Researcher: What surface of the target does this antibody Fv cover? The target is a YdhG-like domain-containing protein from Pseudonocardia.

Target sequence: MPATASVDEQLHALLSPEPPAVAELVHRLRAVVRDAHPDLGERVNSGWHGLAFHHPRGGYVVALFPRDGGVNVGFEHGGDLPDPHGRLLGRGRTRDVRVEVGAGPDEEEVVVDYLDLAVDAALDRADHKAAARRR

Starting Fv: VH: QVQLVQSGAEVKKPGSSVKVSCKASGGTDYYYIIHWVRQAPGQGLEWMGGIFPVFGTTDYNQRFKGRVTITADESTSTAYMELSSLRSEDTAVYYCARSYFILSLDDAEEYWGQGTLVTVSS VL: DIVMTQTPLSLSVTPGQPASISCRSSQSLLDPGFPTDLHWYLQKPGQSPQLLIYFVSNRASGVPDRFSGSGSGTDFTLKISRVEAEDVGVYYCMQLLESPWTFGQGTKLEIK

Folding the sequences together gives this model.
């Protein structure tokens, strides 16, 4: 898709090779993210096959990666987050929450819980960097 | 700290293939991106493609018309770039670079290999 | 493909004097709600490239504060307030907005 295409158009192109149920799950999780944090910007990255969300001040927060019949909800700084549901997978700096096709409202609530934590952490990091620069 | 060590220099004939390796040490991150960038003698930088190893997702510069294949082996922390149907203009230093899968405002960590000279001559 | 055009292609500077490098993209790099994917690299003689500035204006770790970046849309600038001998090398701008990721032609910085 051209760089000037809308996010909706780019997302449609991104999801065209995915099973319909996975594409539907991405759209549902996109809506969950937008409803919980409407100030996040969106960007499709066709090279990395994902939909990314950025906070205007906090930077990158989360991405949705359709993969293997489901969606990986990736948190770049996931290693710094509390893990209240034991659902953060990975090691090092990044983590993901795996969401399968057929996920219901309970799974969406888990995603929102981590998203809230990730947004708070991103804003805290931004505030800390601003203070350090003034030194 | 992450260190990237590439395989040694190679001399190749036109029409053959080359496979350059890029081994990471010291890193524990699960989500990282490996980019391949080349530089012909006395010339600038040219992005060839990249891979997101955890997902196996690749993206290629279409200038190479499918001559480039990028792969990764997570068990050995090694990425590979294979360039086929070599031509004399493919003579260059080939670099690998590792970054987080999405560059962010708060931590732009990026590491580069030492480069691998590939010489294509008859 | 987004073409990145640098000026000048070569720059010779007396130590202690400022330097300025321009980078223009063939199309806007604005992505509303997102940081601009415009980055600067330095390749010192005989070395691999290294990240210098990311997202237009953020210095990478260990980069001295005499380096600064600015700009928006299609027009970006890298400035060095006081050039030092260790600043010699080739500077590249690069965009990550859309694949293929593209570099400018490079600007060679030399000391007079």
């Amino acid at each position: 898709m051209p760089a000037t295409a809308s996010v909706d158009e780019q997302l449609h192109a991104l999801l065209s090779p995915e099973p319909p149920a996975v594409a539907e799950l991405v759209h549902r999780l996109r809506a969950v993210v937008r409803d919980a944090h409407p100030d996040l910007g969106e960007r499709v990255n066709s090279g990395w096959h994902g939909l990314a969300f950025h906070h205007p001040r906090g930077g990158y927060v989360v991405a949705l990666f359709p993969r293997d019949g489901g969606v990986n909800v990736g948190f770049e700084h996931g290693g710094d987050l509390p893990d209240p549901h034991g659902r953060l997978l990975g090691r090092g700096r990044t983590r993901d929450v795996r969401v399968e096709v057929g996920a219901g409202p309970d799974e969406e609530e888990v995603v929102v819980d981590y998203l809230d934590l990730a947004v708070d952490a991103a804003l805290d990091r931004a505030d800390h960097k601003a203070a350090a620069r003034r030194r | 700290q992450v260190q990237l060590v590439q395989s040694g220099a190679e001399v190749k004939k036109p029409g053959s293939s080359v496979k350059v390796s890029c081994k990471a040490s010291g890193g524990t991150d699960y989500y990282y991106i490996i980019h391949w960038v080349r530089q012909a003698p006395g010339q600038g930088l040219e992005w060839m493609g990249g891979i997101f190893p955890v997902f196996g997702t690749t993206d290629y510069n279409q200038r190479f018309k499918g001559r480039v294949t990028i792969t990764a082996d997570e068990s050995t922390s090694t990425a590979y770039m294979e360039l086929s149907s070599l031509r004399s203009e493919d003579t260059a230093v080939y670099y690998c670079a590792r970054s987080y899968f999405i560059l962010s405002l708060d931590d732009a960590e990026e590491y580069w290999g030492q480069g691998t000279l590939v010489t294509v001559s008859s | 493909d987004i073409v990145m055009t640098q000026t000048p292609l070569s720059l010779s500077v007396t130590p202690g004097q400022p330097a300025s490098i321009s980078c223009r993209s063939s199309q806007s790099l604005l992505d509303p709600g997102f940081p601009t994917d415009l980055h600067w690299y330095l390749q010192k003689p005989g070395q691999s490239p290294q990240l210098l500035i990311y997202f237009v204006s953020n210095r990478a770790s260990g980069v001295p504060d005499r380096f600064s970046g600015s700009g928006s849309g299609t027009d970006f600038t890298l400035k060095i307030s006081r050039v030092e001998a260790e600043d010699v090398g080739v500077y590249y701008c690069m965009q990550l907005l859309e694949s293929p990721w593209t570099f400018g032609q490079g600007t060679k910085l030399e000391i007079k």

Modeller: It covers a set of strands and their adjoining loops, where the aromatic Trp48, Tyr60 and Phe65 lie among the basic Arg43, Arg67 and Arg93, and it reaches a helical stretch bearing Arg125 and Lys129. All structures and effects here come from computation, not experiment. Numbering is sequential along each chain. Antibody residues are marked heavy or light, and unmarked residues are the target's.

Researcher: What does heavy Tyr31Thr do in CDR-H1?

Modeller: The tyrosine rests against Thr94 and Asp96, hydrogen bonding to the latter. Its replacement is expected to reduce affinity sharply. No reliable binding pose emerges, perhaps because threonine is too short to fill the ring's space.

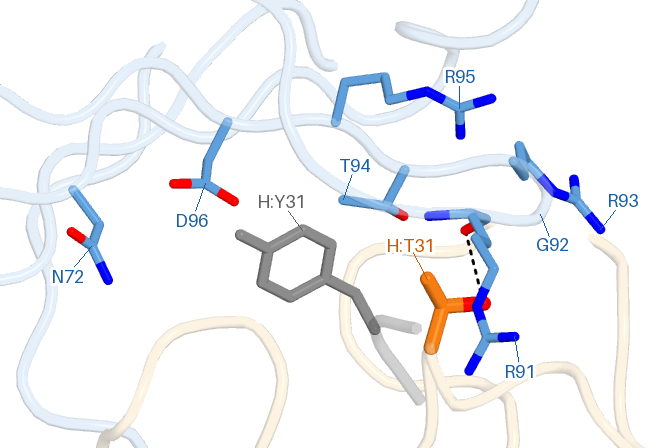
Heavy Tyr31Thr near Thr94 and Asp96, with the old side chain gray, the new one orange and target residues blue. Dashes in these pictures mark polar contacts in a single prediction; the discussion ignores those that don't recur across predictions.

Researcher: And light Trp101Tyr, in CDR-L3?

Modeller: The tryptophan only grazes Trp48. Tyrosine is expected to enhance affinity, making this variant the current lead. Its own contact with Trp48 is just as faint, while light Pro35 gains packing against His54 and light Asn58 loses a hydrogen bond to Arg133. These shifts do not clearly explain the gain.

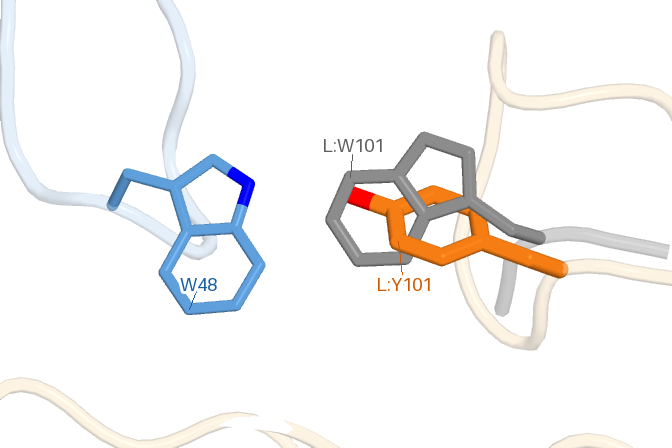
Light Trp101Tyr beside target Trp48.

Researcher: How does heavy Tyr31Ser fare on that background?

Modeller: Here the ring lies against Phe65, Thr94 and Asp96. Serine is expected to reduce affinity greatly. The complex cannot be placed with confidence, which suggests that a hydroxyl on a short side chain is no substitute for tyrosine.

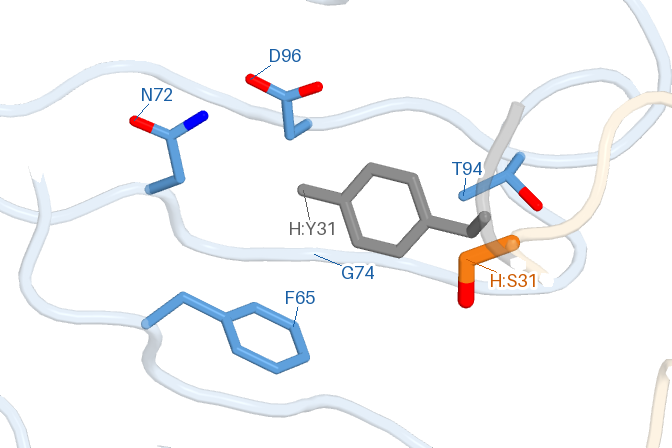
Heavy Tyr31Ser laid onto the earlier pose, with Phe65, Thr94 and Asp96.

Researcher: What about heavy Phe55Tyr, in CDR-H2?

Modeller: The phenylalanine contacts Phe65, Arg67 and Asn72. Predicted affinity is essentially unchanged, so the current lead stands. Tyrosine keeps Phe65 and Arg67 but not Asn72, and heavy Tyr30 picks up Arg91. The shared ring probably does the work, with little use for the hydroxyl.

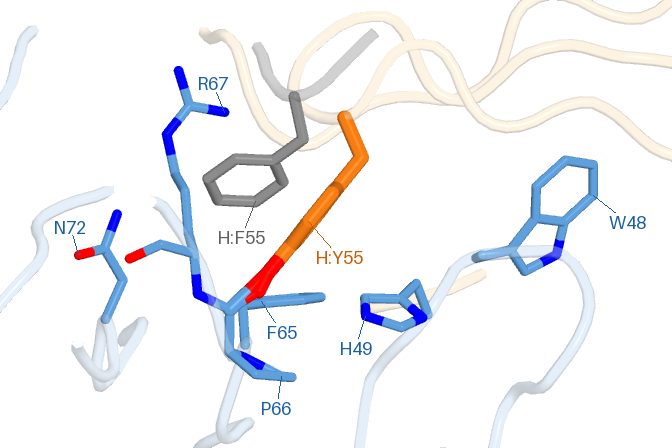
Heavy Phe55Tyr near Phe65, Arg67 and Asn72.

Researcher: What happens with heavy Ile33Phe/Leu103Phe?

Modeller: The CDR-H1 isoleucine sits against Trp48, and the CDR-H3 leucine brushes Tyr60, Ala63 and Glu76. Affinity is expected to stay about level, and neither replacement is kept. Heavy Phe33 meets Gly47 and Trp48, while heavy Phe103 reaches Asn45, Ala52 and Tyr60. However, heavy His35 and heavy Thr57 lose their packing with Trp48, so the larger rings may simply trade some contacts for others.

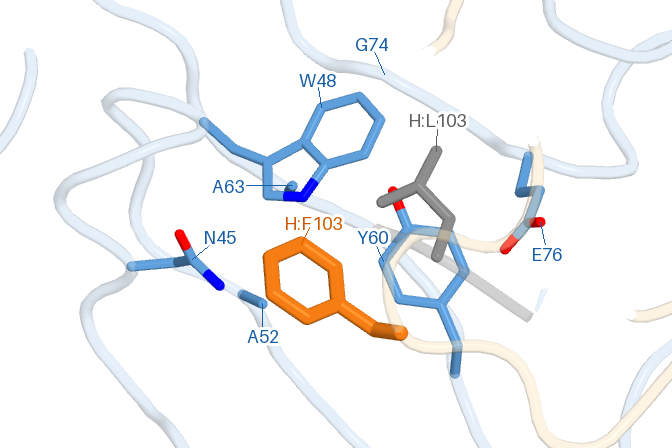
Heavy Leu103Phe among Asn45, Ala52 and Tyr60.

Researcher: And heavy Tyr100Glu/Asp106Lys, both in CDR-H3?

Modeller: The tyrosine lightly touches Glu76 and Arg93, and the aspartate forms a salt bridge with Arg125. This pair is expected to reduce affinity severely, and it yields no dependable pose. Lysine would bring positive charge toward a basic helix, and glutamate might repel Glu76, but their effects cannot be separated.

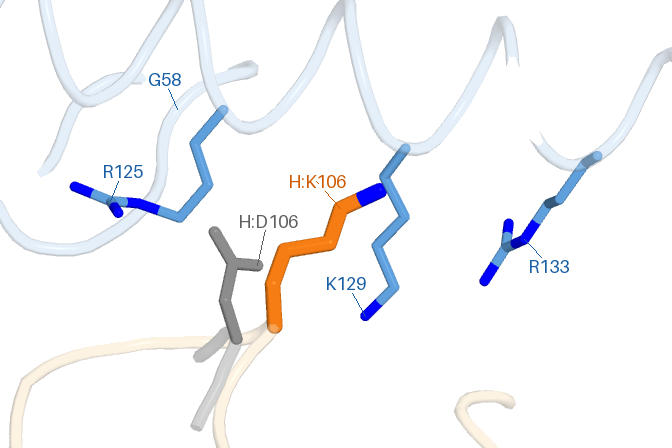
Heavy Asp106Lys with Arg125, Lys129 and Arg133.

Researcher: What of heavy Ile51Thr/light Tyr101His?

Modeller: Both existing residues, in CDR-H2 and CDR-L3, skim Trp48. The variant is expected to reduce affinity. Neither new side chain holds a consistent target contact. Heavy Ile102 gains Trp48, but heavy His35 and heavy Thr57 lose it, and heavy Asp59 leaves Gly47. Smaller, more polar residues may give poorer support to the antibody surface around Trp48.

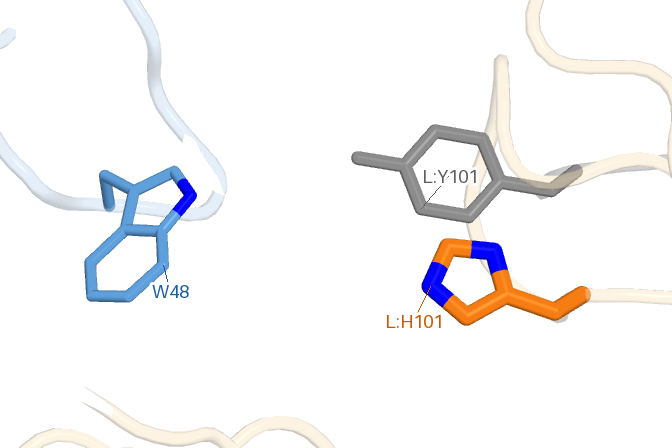
Light Tyr101His beside target Trp48.

Researcher: How about light Phe34Trp, in CDR-L1?

Modeller: The phenylalanine lies across Gly41, Glu42, Arg43, Ala52, His54 and Tyr60. The replacement is expected to enhance affinity and joins light Tyr101 in the current lead. Tryptophan settles on Arg43, Ala52, Phe53 and His54, and elsewhere heavy Asp29 gains a salt bridge with Arg93. The broader indole plausibly fits these strands better, since it pairs well with arginine and histidine side chains.

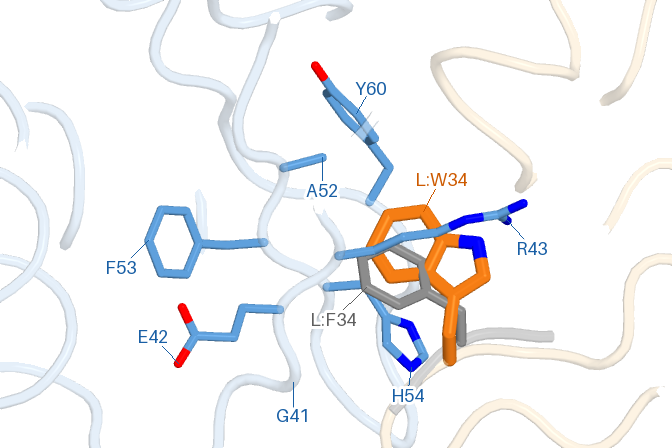
Light Phe34Trp with Arg43, Ala52, Phe53 and His54.

Researcher: What follows from heavy Ile33Leu/light Gly33Ile?

Modeller: The isoleucine contacts Trp48, while the CDR-L1 glycine hydrogen bonds to His54 through its backbone. Together the replacements are expected to reduce affinity substantially. Heavy Leu33 still meets Trp48, but light Ile33 lies against Gly41 without the His54 bond. A branched side chain may disfavor a loop shape that glycine allows, although the heavy replacement could contribute too.

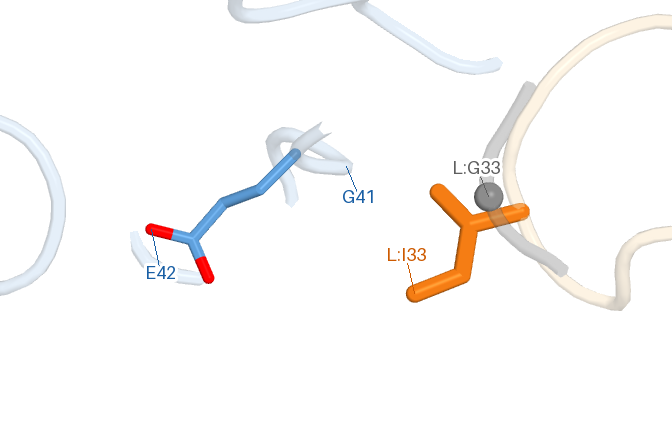
Light Gly33Ile near Gly41 and Glu42.

Researcher: And heavy Tyr31Phe/Asp106Asn?

Modeller: The tyrosine touches Phe65, Gly74 and Thr94 and hydrogen bonds to Asp96. The aspartate pairs with Arg125 and bonds to Lys129 through its backbone. This combination is expected to reduce affinity. Phenylalanine retains the packing except at Asp96, and asparagine makes only glancing contact with the helix. Losing the hydroxyl, the charge or both could be responsible.

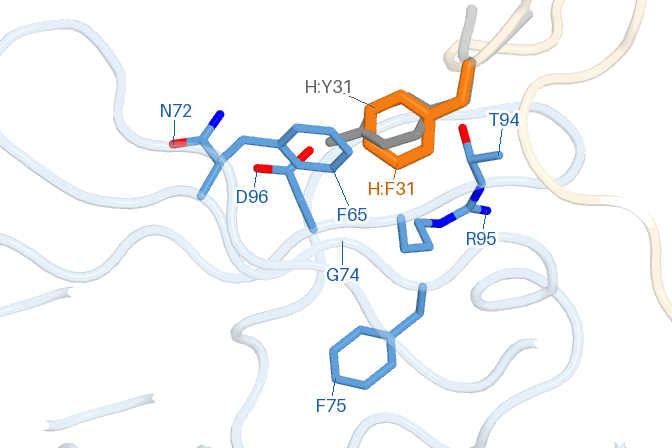
Heavy Tyr31Phe with Phe65, Gly74, Thr94 and Asp96.

Researcher: What does heavy Thr28Ile/Leu105Asp do?

Modeller: The CDR-H1 threonine makes a backbone hydrogen bond to Arg91, and the CDR-H3 leucine scarcely reaches Tyr60 and Lys129. The pair is expected to enhance affinity, so both enter the current lead. Isoleucine keeps the bond and adds packing against Gly92. Aspartate touches the target only lightly, though its charge may suit nearby Lys129. Heavy Asp106 gains a salt bridge to Lys129 and light Tyr101 a hydrogen bond to Trp48, while heavy Asp29 loses its bridge to Arg93. Neither replacement can be credited alone.

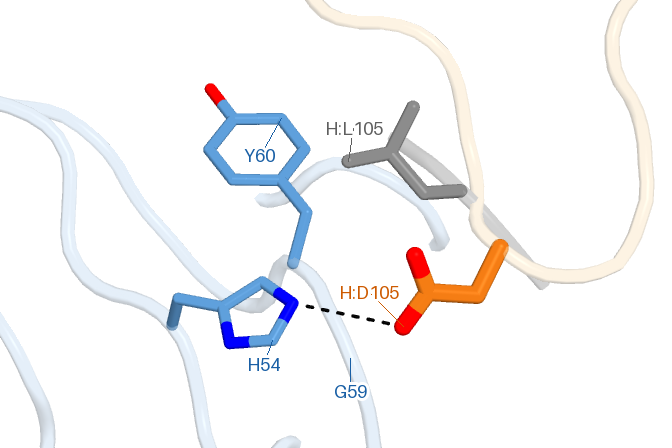
Heavy Leu105Asp near His54, Gly59 and Tyr60.

Researcher: How does heavy Ile28Thr/Tyr31Phe compare?

Modeller: The isoleucine holds Arg91 and Gly92, and the tyrosine rests on Phe65, Gly74 and Thr94. Changing both is expected to reduce affinity markedly. Threonine merely brushes Gly92, without the Arg91 bond, and phenylalanine loses Gly74. CDR-H1 may sit less snugly as a whole.

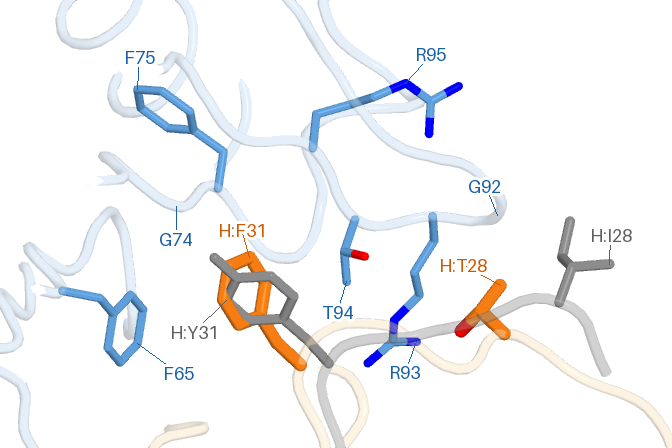
Heavy Ile28Thr/Tyr31Phe with Phe65, Gly74, Gly92 and Thr94.

Researcher: What about heavy Tyr30Ser, in the same loop?

Modeller: This tyrosine lies along Gly90, Arg91 and Thr94, hydrogen bonding to Asp96 and the backbone of Leu89. Serine is expected to reduce affinity. It has no lasting target contact, probably for lack of reach, and new packing between heavy Asp29 and Gly92 apparently does not compensate.

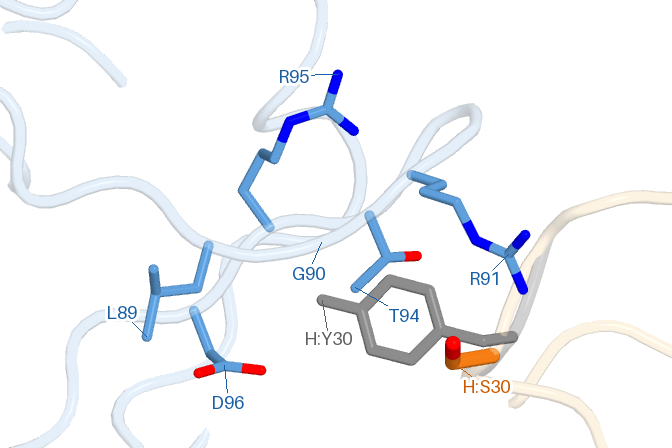
Heavy Tyr30Ser near Leu89, Gly90, Arg91 and Asp96.

Researcher: And heavy Gly50Arg/Phe52Trp, in CDR-H2?

Modeller: The glycine is just within reach of Trp48, and the phenylalanine nestles against Trp48 and Phe65. These replacements are expected to reduce affinity drastically. The antibody adopts a different pose, with arginine forming a salt bridge to Asp80, and tryptophan contacting His77, Asp80, Leu81 and Ala121 and bonding to Asp124. The added bulk probably cannot fit around Trp48, and plausible contacts elsewhere need not make up for that.

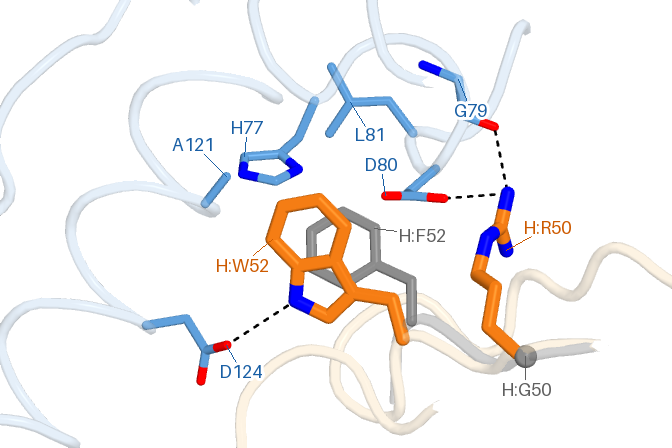
Heavy Gly50Arg/Phe52Trp near His77, Asp80 and Asp124, with the old binder laid onto the new pose.

Researcher: What happens with heavy Phe52Leu/light Trp34Phe?

Modeller: Heavy Phe52 spans Trp48 and Phe65, while light Trp34 covers Glu42, Arg43, Ala52, Phe53 and His54. Shrinking both is expected to reduce affinity strongly. Leucine loses Phe65, whereas the light phenylalanine keeps its patch and adds Gly41. Heavy Ile28 and heavy Tyr30 also lose their bonds to Arg91 and Leu89. The earlier preference for light Trp34 may explain part of the drop, and the missing heavy ring may add to it.

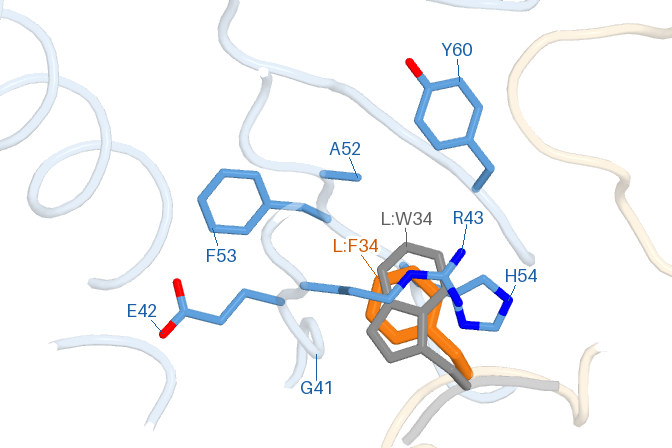
Light Trp34Phe with Gly41, Arg43, Phe53 and His54.

Researcher: And heavy Tyr31Ser in the current lead?

Modeller: The tyrosine sits on Phe65, Gly74 and Thr94. Here too, serine is expected to reduce affinity greatly. It only skims Glu76, Arg93 and Thr94, while heavy Ile28 releases Arg91 and Gly92 and heavy Tyr30 loses its Leu89 bond. The ring seems to help seat its neighbors as well as itself.

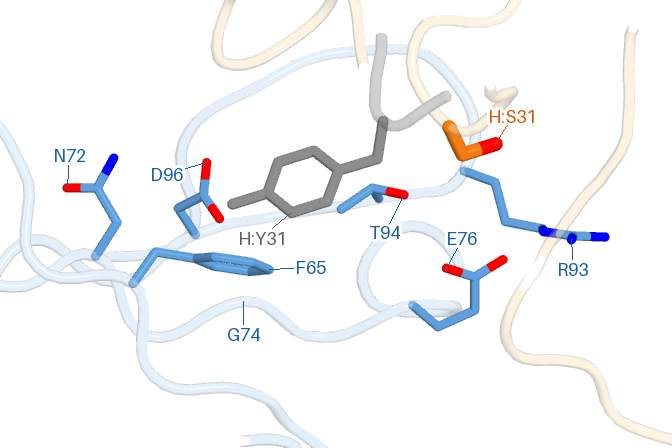
Heavy Tyr31Ser with Phe65, Glu76, Arg93 and Thr94.

Researcher: Which variant ranks highest overall?

Modeller: The one carrying heavy Thr28Ile/Leu105Asp and light Phe34Trp/Trp101Tyr, a set expected to enhance affinity greatly over the start. Its interface is predicted with confidence.

Its sequence: VH: QVQLVQSGAEVKKPGSSVKVSCKASGGIDYYYIIHWVRQAPGQGLEWMGGIFPVFGTTDYNQRFKGRVTITADESTSTAYMELSSLRSEDTAVYYCARSYFILSDDDAEEYWGQGTLVTVSS VL: DIVMTQTPLSLSVTPGQPASISCRSSQSLLDPGWPTDLHWYLQKPGQSPQLLIYFVSNRASGVPDRFSGSGSGTDFTLKISRVEAEDVGVYYCMQLLESPYTFGQGTKLEIK

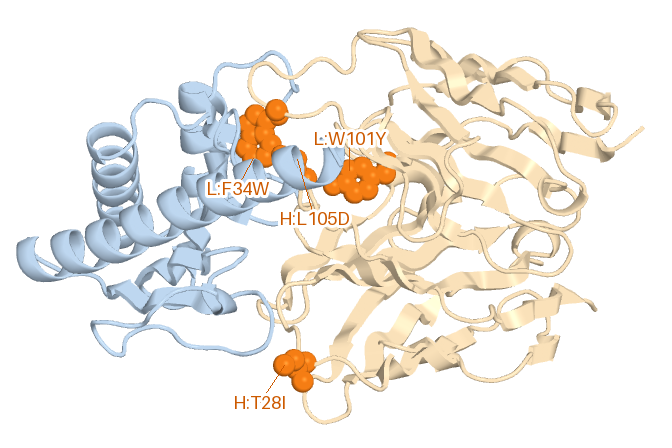
The whole final complex, with the target pale blue, the binder pale orange and side chains that differ from the start as orange spheres.

Researcher: So what does this target want from a binder?

Modeller: The predictions favor aromatic side chains over its strands and loops. The clearest cases are tyrosine at heavy 31 against Phe65 and Thr94, tyrosine at heavy 30 along the Gly90 loop, and tryptophan at light 34 over Arg43 and His54. Beside Trp48, tyrosine is preferred to tryptophan at light 101, while heavy 55 accepts phenylalanine or tyrosine against Arg67.

With less certainty, because the replacements come in pairs, they favor phenylalanine at heavy 52, isoleucine at heavy 28, and aspartates at heavy 105 and 106 near Lys129. The modelled salt bridges of heavy Asp107 and heavy Glu109 with Arg93, and of light Asp31 and light Asp37 with Arg43, also point to acidic partners, though no variant probes them.

The predictions argue against short polar residues at heavy 30 and 31 and, more tentatively, against dropping the hydroxyl at heavy 31, removing the negative charge at heavy 106, or putting bulky side chains in place of the glycines at heavy 50 and light 33.